The surface this nanobody covers on its target, a DUF3081 family protein from Ferrimonas, is one face of a helix together with the neighbouring strands and loops.

Target sequence: MKNRLDVRMALRICDKTTRYGEKAGESYHLHGVTVEPLVDGYSVAVQDAQSKLLLQFHNRYQLDSEDEQAMTQFLQRLEWIDQHY

Starting nanobody: EVQLLESGGGLVQPGGSLRLSCAASGRTSSNYAMGWFRQAPGKGREFVATIRLSDGSTYYGDSVKGRFTISRDNSKNTAYLQMNSLRAEDTAVYYCAASPTSILEPNKDFLYPYWGQGTQVTVSS

Structure prediction before any mutation:
Amino acid sequence: MKNRLDVRMALRICDKTTRYGEKAGESYHLHGVTVEPLVDGYSVAVQDAQSKLLLQFHNRYQLDSEDEQAMTQFLQRLEWIDQHY
Amino acid sequence: EVQLLESGGGLVQPGGSLRLSCAASGRTSSNYAMGWFRQAPGKGREFVATIRLSDGSTYYGDSVKGRFTISRDNSKNTAYLQMNSLRAEDTAVYYCAASPTSILEPNKDFLYPYWGQGTQVTVSS
């Protein structure tokens, strides 16, 4: 489950965070989640204090977290944003 | 995965018209939006137009609004960009892009994970 992220949901988080979040520099912030478009113009990082999701071309991603609890909290936070925004 | 193939580019005089096509293949049932970006030499990528496939809503960049029309053929997984009143500044490689989500922010290129190889449009007197 932890490495079976729904990429569609992740893109919705990027979309919603960009729309409803607060912009600071090149990043967007919403409910403890930061969305940062990368300089290559194709990749985007989605992260909280303990976890980082890198969305890349062709539905590829990398998800790193400090531990399993941090990953679970991160994914729950993303799901909450998806449901309420 | 989704593969995108652009066609319809070419050389045209100012004031002329071209129609670009973008054919999607693969797992196209997951596409929610299709659009076009362009890049001129030495410049960054610019948003041109997007159509949301679920409801047909269209969005345009300011520089092309009123001159370009994006449309779709629901039966063929194909989006079209009708480009009228072409100008020299429209010269660019035009890229088709697609996203598996309804896009609230259609001009943000990082929301489109799928990209075509590009088709050259040249507007020259």
């Amino acid at each position: 489950m932890k490495n079976r992220l729904d990429v569609r949901m992740a893109l919705r988080i990027c979309d919603k965070t960009t729309r409803y979040g607060e912009k600071a520099g090149e990043s967007y912030h919403l409910h403890g989640v930061t969305v940062e478009p990368l300089v290559d113009g194709y990749s985007v990082a989605v992260q909280d204090a303990q976890s980082k999701l890198l969305l890349q071309f062709h539905n590829r991603y990398q998800l790193d977290s400090e531990d399993e609890q941090a990953m679970t909290q991160f994914l729950q936070r993303l799901e909450w944003i998806d449901q309420h925004y | 995965e989704v593969q995108l193939l652009e066609s319809g580019g070419g050389l045209v005089q100012p004031g002329g018209s071209l129609r670009l096509s973008c054919a999607a293949s693969g797992r196209t049932s997951s596409n929610y939006a299709m659009g076009w970006f362009r890049q001129a030499p030495g410049k960054g990528r610019e948003f041109v137009a997007t159509i949301r496939l679920s409801d047909g809503s269209t969005y345009y960049g300011d520089s092309v609004k009123g001159r370009f029309t994006i449309s779709r053929d629901n039966s063929k997984n194909t989006a079209y960009l009708q480009m009228n009143s072409l100008r020299a500044e429209d010269t660019a490689v035009y890229y088709c892009a697609a996203s598996p989500t309804s896009i609230l922010e259609p001009n943000k290129d990082f929301l489109y994970p799928y990209w075509g190889q590009g088709t050259q449009v040249t507007v020259s007197s």

Numbering is sequential along each chain, with no antibody scheme. The binder's CDR3 lies along the target helix from Arg8 to Tyr20 and also reaches the target's Pro37, Val44 and His58, while framework residues Arg45 and Trp115 meet the target's Tyr42. All structures and changes in binding here are computed, and none has been confirmed by measurement. Each mutant is built on and compared with the template, the best design so far.

## Mutant 1: Leu104Ile and Glu105Thr

With Leu104Ile and Glu105Thr introduced, predicted affinity falls sharply. In the template, both CDR3 residues hydrogen-bond through their backbones to the target's Asp15. Leu104 also lies against target Arg19 and Tyr20, and Glu105 forms a salt bridge with Arg19. Threonine cannot replace that charge, a plausible cost, but the mutant has no reliable pose to inspect.

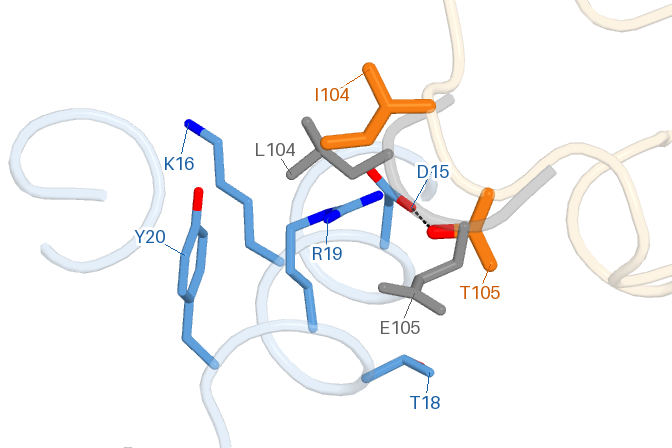
Leu104Ile and Glu105Thr beside target Asp15, Arg19 and Tyr20, with old side chains gray, new ones orange and target residues blue. Here and below, any dashes link polar atoms that lie close in one sampled model; the text counts only contacts that most of the models share.

## Mutant 2: Tyr32Leu and Phe110Met

Tyr32Leu with Phe110Met is a large predicted step back from the template. Tyr32, in CDR1, only grazes the target's Arg8, whereas Phe110 rests on the target's hydrophobic Pro37 and Val44. A flexible methionine may fill that space less well than a ring, though the complex is too uncertain to apportion blame.

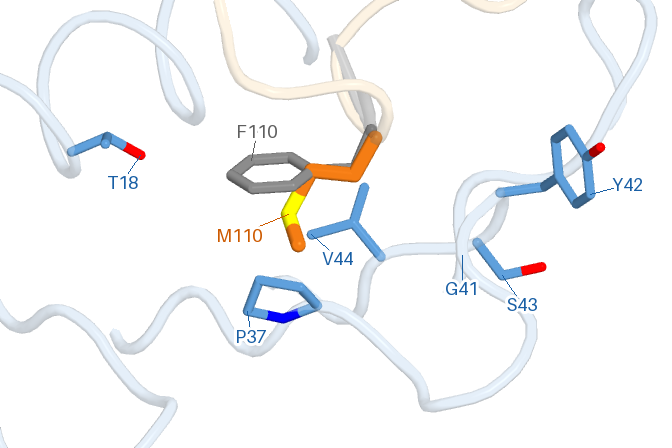
Phe110Met, laid onto the template's pose, near target Pro37, Tyr42 and Val44.

## Mutant 3: Ser30Asp and Leu111Ser

For Ser30Asp and Leu111Ser, the model expects binding to drop steeply. Ser30 in CDR1 has no lasting contact, while Leu111 in CDR3 sits against Cys14 and Asp15 of the target helix. No dependable pose emerges, but shrinking a packed leucine to a small polar serine seems the likelier cause.

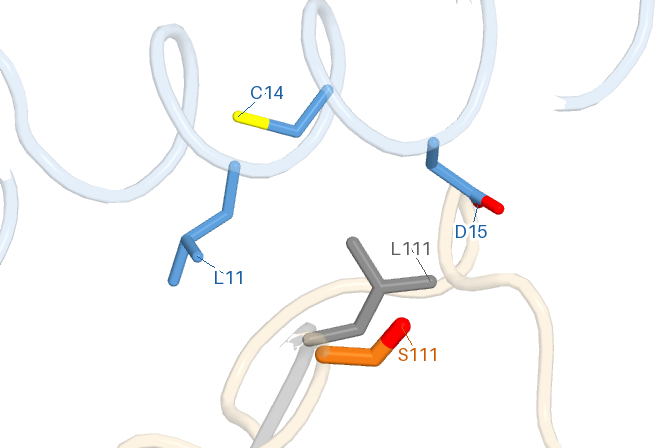
Leu111Ser, overlaid on the template's pose, with target Leu11, Cys14 and Asp15.

## Mutant 4: Tyr114Glu

If Tyr114Glu were made, binding would probably be much improved. The tyrosine, at the end of CDR3, simply leans on the target's His58. Glutamate keeps that packing and adds a hydrogen bond to the histidine, so a carboxylate appears to suit this polar ring better. This mutant becomes the template.

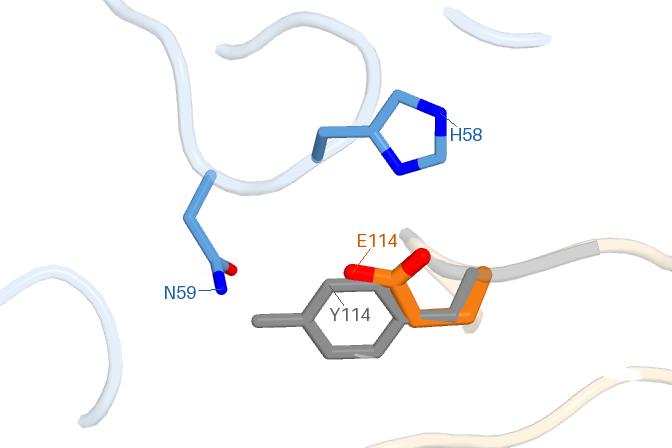
Tyr114Glu beside target His58 and Asn59.

## Mutant 5: Glu105Gly and Lys108Phe

Once Glu105Gly and Lys108Phe are introduced, the modelled interaction weakens greatly. Both original residues cover the target's Thr18, and Glu105 also pairs with Arg19. Glycine removes the salt bridge and may loosen the loop, but without a trustworthy pose I cannot separate that from the bulk of the new phenylalanine.

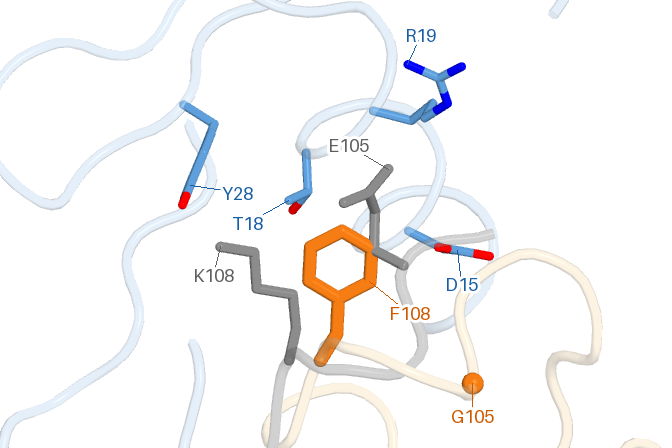
Glu105Gly and Lys108Phe, placed on the template's pose, near target Asp15, Thr18, Arg19 and Tyr28.

## Mutant 6: Pro100Trp and Asp109Glu

With Pro100Trp and Asp109Glu, interaction with the target is predicted to be strongly disfavoured. Trp100 retains the proline's packing on target Arg8 and Leu11 and adds a backbone hydrogen bond to Arg8. Glu109 settles against target Gly41, which the aspartate only brushed, and the binder's Thr101 shifts from target Arg12 to Leu11. These contacts do not explain the loss.

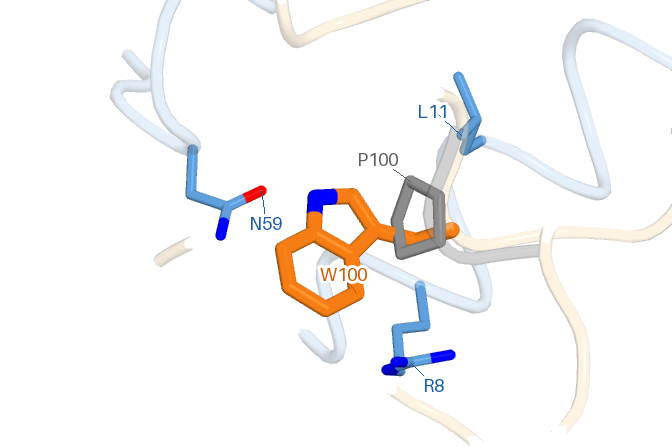
Pro100Trp beside target Arg8, Leu11 and Asn59.

## Mutant 7: Phe110Leu

With Phe110Leu introduced, computed affinity falls a long way. The binder no longer has a convincing pose, and this time a single mutation is responsible. Leucine is still hydrophobic, so I infer that the patch formed by target Pro37 and Val44 needs the size or flat shape of the ring.

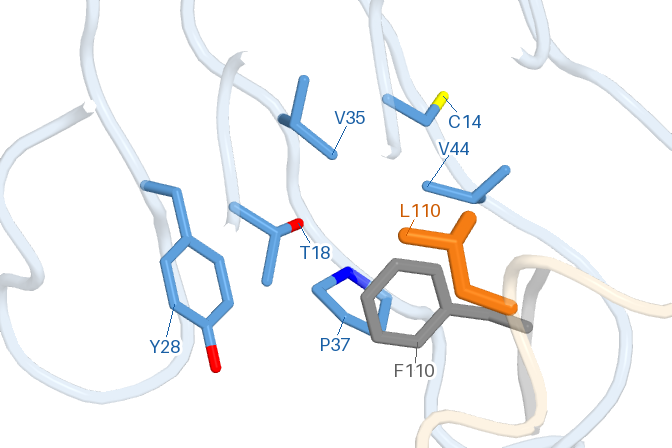
Phe110Leu, set onto the template's pose, among target Cys14, Tyr28, Pro37 and Val44.

## Mutant 8: Lys108Pro and Phe110Ile

Lys108Pro with Phe110Ile is a severe predicted regression. The complex again cannot be placed with confidence. Isoleucine takes the ring away from target Pro37 and Val44, as leucine did, while proline replaces the lysine lying on target Thr18 and restricts the CDR3 backbone. Either could be damaging.

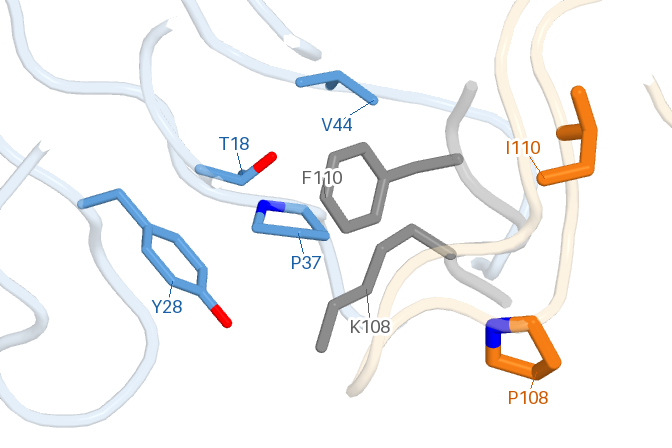
Lys108Pro and Phe110Ile with target Thr18, Tyr28, Pro37 and Val44.

## Mutant 9: Lys108Glu and Glu114Lys

For Lys108Glu and Glu114Lys, binding is expected to fall heavily. These mutations reverse the charges beside the target's Thr18 and His58. Lysine cannot accept a hydrogen bond from histidine as glutamate can, which may matter, but no firm pose shows what either new residue does.

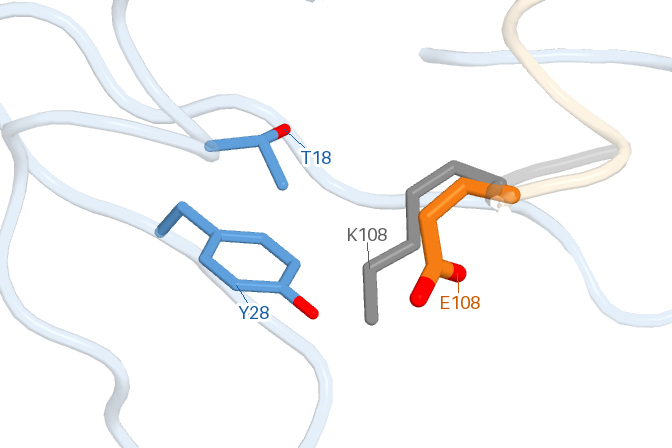
Lys108Glu, superposed on the template's pose, near target Thr18 and Tyr28.

## Mutant 10: Thr101Ile and Ile103Pro

If Thr101Ile and Ile103Pro were made, binding would probably improve. Thr101 packs only against the target's Arg12, whereas isoleucine spreads across Arg8, Leu11, Arg12 and Asp15. A larger nonpolar side chain plausibly suits the leucine and the carbon stems of those charged residues. Position 103 skims Asp15 both before and after. Elsewhere, the binder's Phe110 gains target Cys14 and Leu104 leaves target Lys16. Both mutations enter the template.

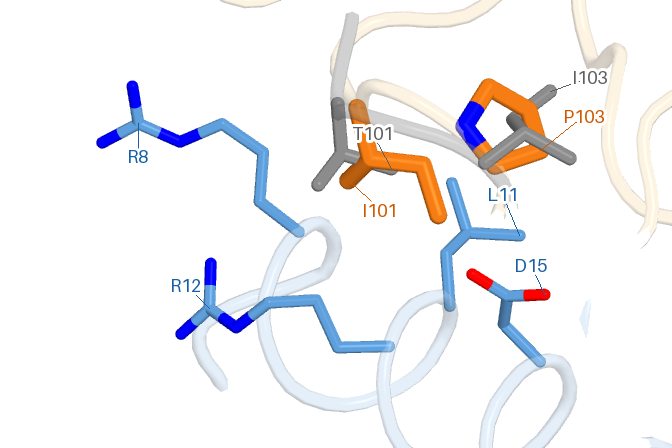
Thr101Ile and Ile103Pro along target Arg8, Leu11, Arg12 and Asp15.

## Mutant 11: Asp109Pro and Glu114Pro

Once Asp109Pro and Glu114Pro are introduced, the predicted interaction weakens. Position 109 stays at the fringe of target Gly41, but Pro114 loses both the hydrogen bond and the packing with target His58. That is the visible cost, although either proline might also strain the loop.

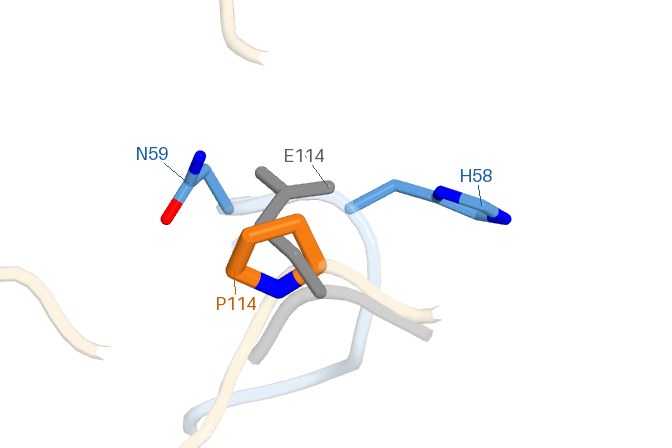
Glu114Pro beside target His58 and Asn59.

## Mutant 12: Leu104Phe and Leu111Ile

Under Leu104Phe and Leu111Ile, binding is expected to be heavily disfavoured. Phe104 keeps its hold on target Asp15 and Arg19 but gives up Tyr20. Ile111 still touches Asp15 but no longer reaches target Cys14. Both remain hydrophobic and both cover less of the helix, which suggests a problem of shape.

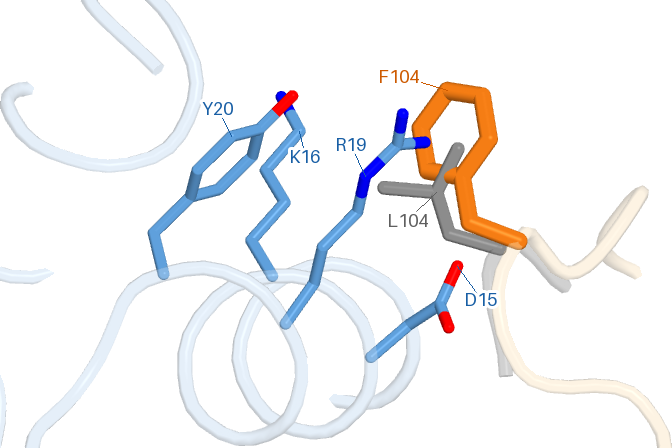
Leu104Phe near target Asp15, Lys16, Arg19 and Tyr20.

## Mutant 13: Leu111Val

With Leu111Val alone, predicted affinity drops markedly. Like isoleucine, valine keeps target Asp15 and loses Cys14, and the binder's Arg45 also loses its hydrogen bond to target Tyr42. Leucine branches farther from the backbone than either, which probably gives it the reach this site requires.

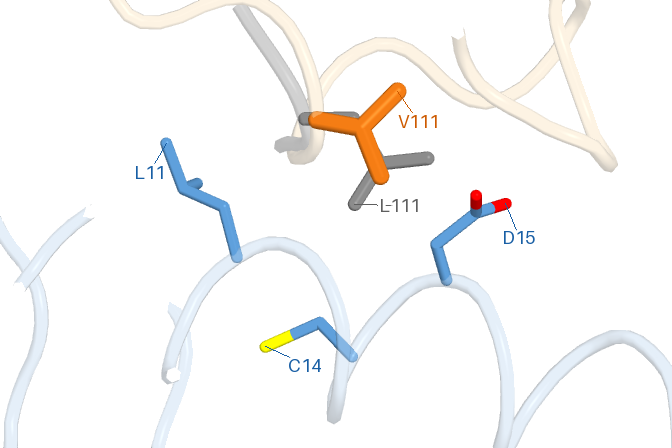
Leu111Val against target Leu11, Cys14 and Asp15.

## Mutant 14: Pro100Asn and Asp109Thr

Pro100Asn with Asp109Thr is a predicted improvement on the template. Asn100 gives up the proline's packing on target Leu11 but hydrogen-bonds to Asn59 and, through its backbone, to Arg8. Trp100 also made that backbone bond, so the link to Asn59 is the more distinctive feature. Thr109 packs against target Tyr42 and hydrogen-bonds to the Gly41 backbone, a bond the binder's Arg45 now loses. The binder's Glu1, Tyr32 and Phe110 also settle onto target His58, Arg8 and Tyr42, respectively. Either mutation could account for the gain, and both join the template.

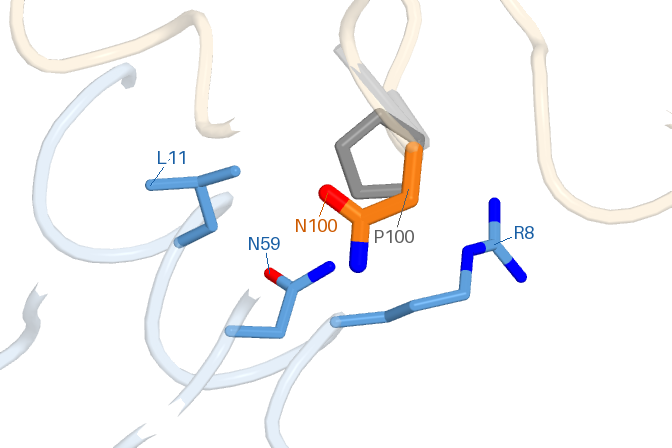
Pro100Asn with target Arg8, Leu11 and Asn59.

## Mutant 15: Leu104Arg and Lys108Tyr

For Leu104Arg and Lys108Tyr, the model expects weaker binding. Arg104 loses the leucine's packing on target Asp15 and Tyr20 and its backbone bond to Arg19, and it puts a positive charge beside that arginine. Tyr108 keeps target Thr18 and adds packing and a hydrogen bond with Tyr28. However, the binder's Ile101 and Leu111 lose target Asp15 and Leu11, respectively, so the losses along the helix seem to outweigh that gain.

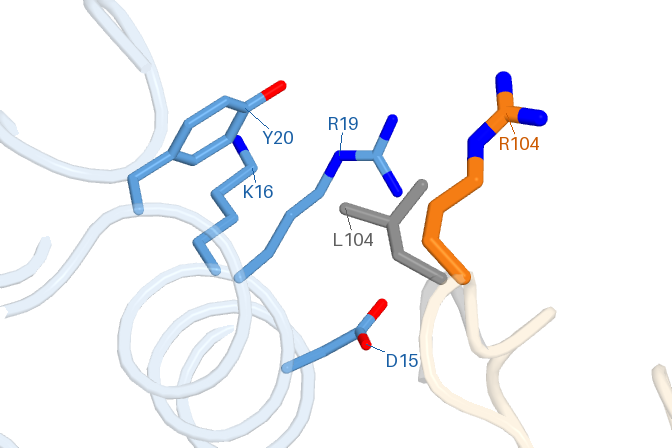
Leu104Arg beside target Asp15, Lys16, Arg19 and Tyr20.

## Mutant 16: Glu105Ser and Leu111Val

If Glu105Ser and Leu111Val were made, binding would probably be badly compromised. Ser105 preserves the backbone bond to target Asp15 but loses Thr18 and the Arg19 salt bridge, while Val111 withdraws from target Leu11 and Cys14. Valine was already costly by itself, so the serine's share is uncertain.

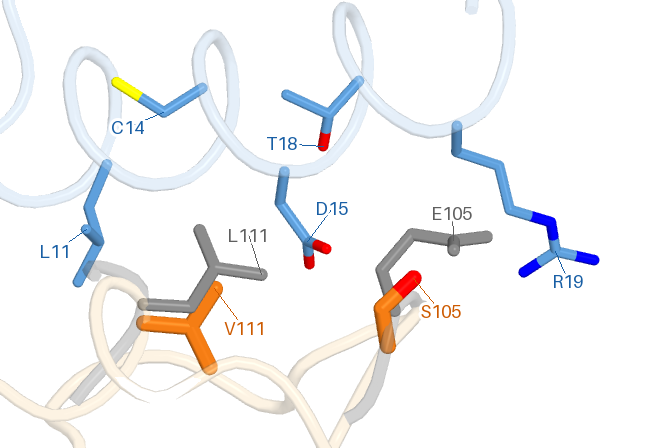
Glu105Ser and Leu111Val along target Leu11, Cys14, Asp15, Thr18 and Arg19.

## Mutant 17: Pro103Ile

Once Pro103Ile is introduced, the modelled interaction stays about the same. Either residue makes only glancing contact with target Asp15, and a new hydrogen bond from the binder's Lys108 to target Tyr28 brings no clear benefit. This reversion suggests that Thr101Ile supplied the gain in mutant 10. The template keeps its proline.

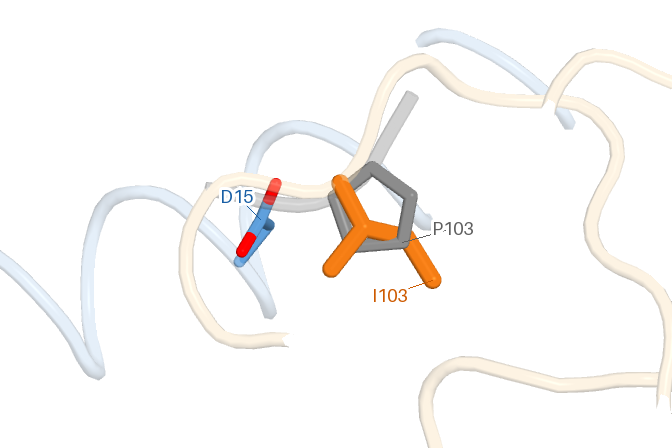
Pro103Ile next to target Asp15.

## Mutant 18: Tyr32Trp and Glu105His

With Tyr32Trp and Glu105His, the interaction is predicted to be much less favourable. Trp32 lies against target Arg8 as the tyrosine did. His105 keeps the backbone bond to target Asp15 and still touches Arg19, but the salt bridge is gone, and both it and the binder's Lys108 come away from target Thr18. The missing carboxylate is my main suspect, though it is never tested alone.

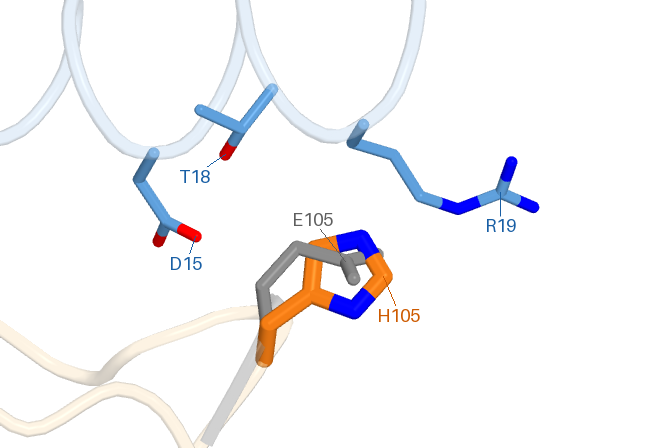
Glu105His near target Asp15, Thr18 and Arg19.

## What the target wants

The best design is mutant 14, which carries Pro100Asn, Thr101Ile, Ile103Pro, Asp109Thr and Tyr114Glu. It has a confidently modelled interface and is predicted to bind far better than the starting nanobody.

Final sequence: EVQLLESGGGLVQPGGSLRLSCAASGRTSSNYAMGWFRQAPGKGREFVATIRLSDGSTYYGDSVKGRFTISRDNSKNTAYLQMNSLRAEDTAVYYCAASNISPLEPNKTFLYPEWGQGTQVTVSS

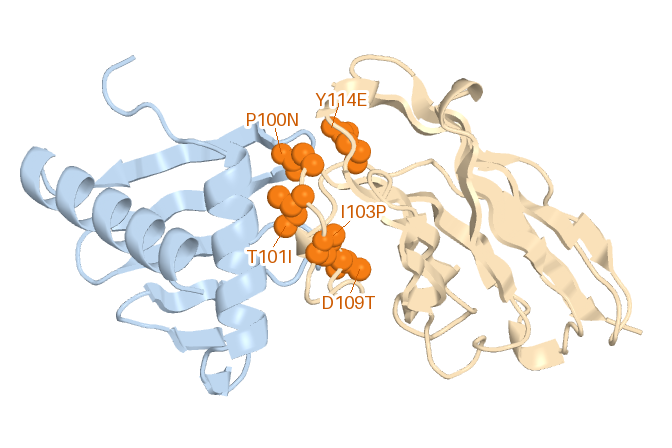
The final complex, with the target pale blue, the binder pale orange and the side chains that differ from the start as orange spheres.

The predictions favour a CDR3 with closely fitted hydrophobic side chains: Phe110 over the target's Pro37 and Val44, Leu111 reaching Cys14, and Ile101 across the helix from Arg8 to Asp15. Single mutations support the first two directly. Paired mutations also point to keeping Leu104 against target Arg19 and Tyr20.

Around these, the predictions favour specific polar partners. The clearest is Glu114 for the target's His58, followed by Glu105 for Arg19. Asn100 and Thr109, favoured as a pair, supply hydrogen bonds to target Asn59 and Gly41. Position 103 accepts either proline or isoleucine, and Lys108 is best retained, although it was only ever changed alongside another residue.

The changes to avoid are replacing the ring at 110, putting a shorter or β-branched residue at 111, and removing the carboxylate at 105 or 114. On this surface, even swapping one hydrophobic side chain for a similar one can carry a large predicted cost.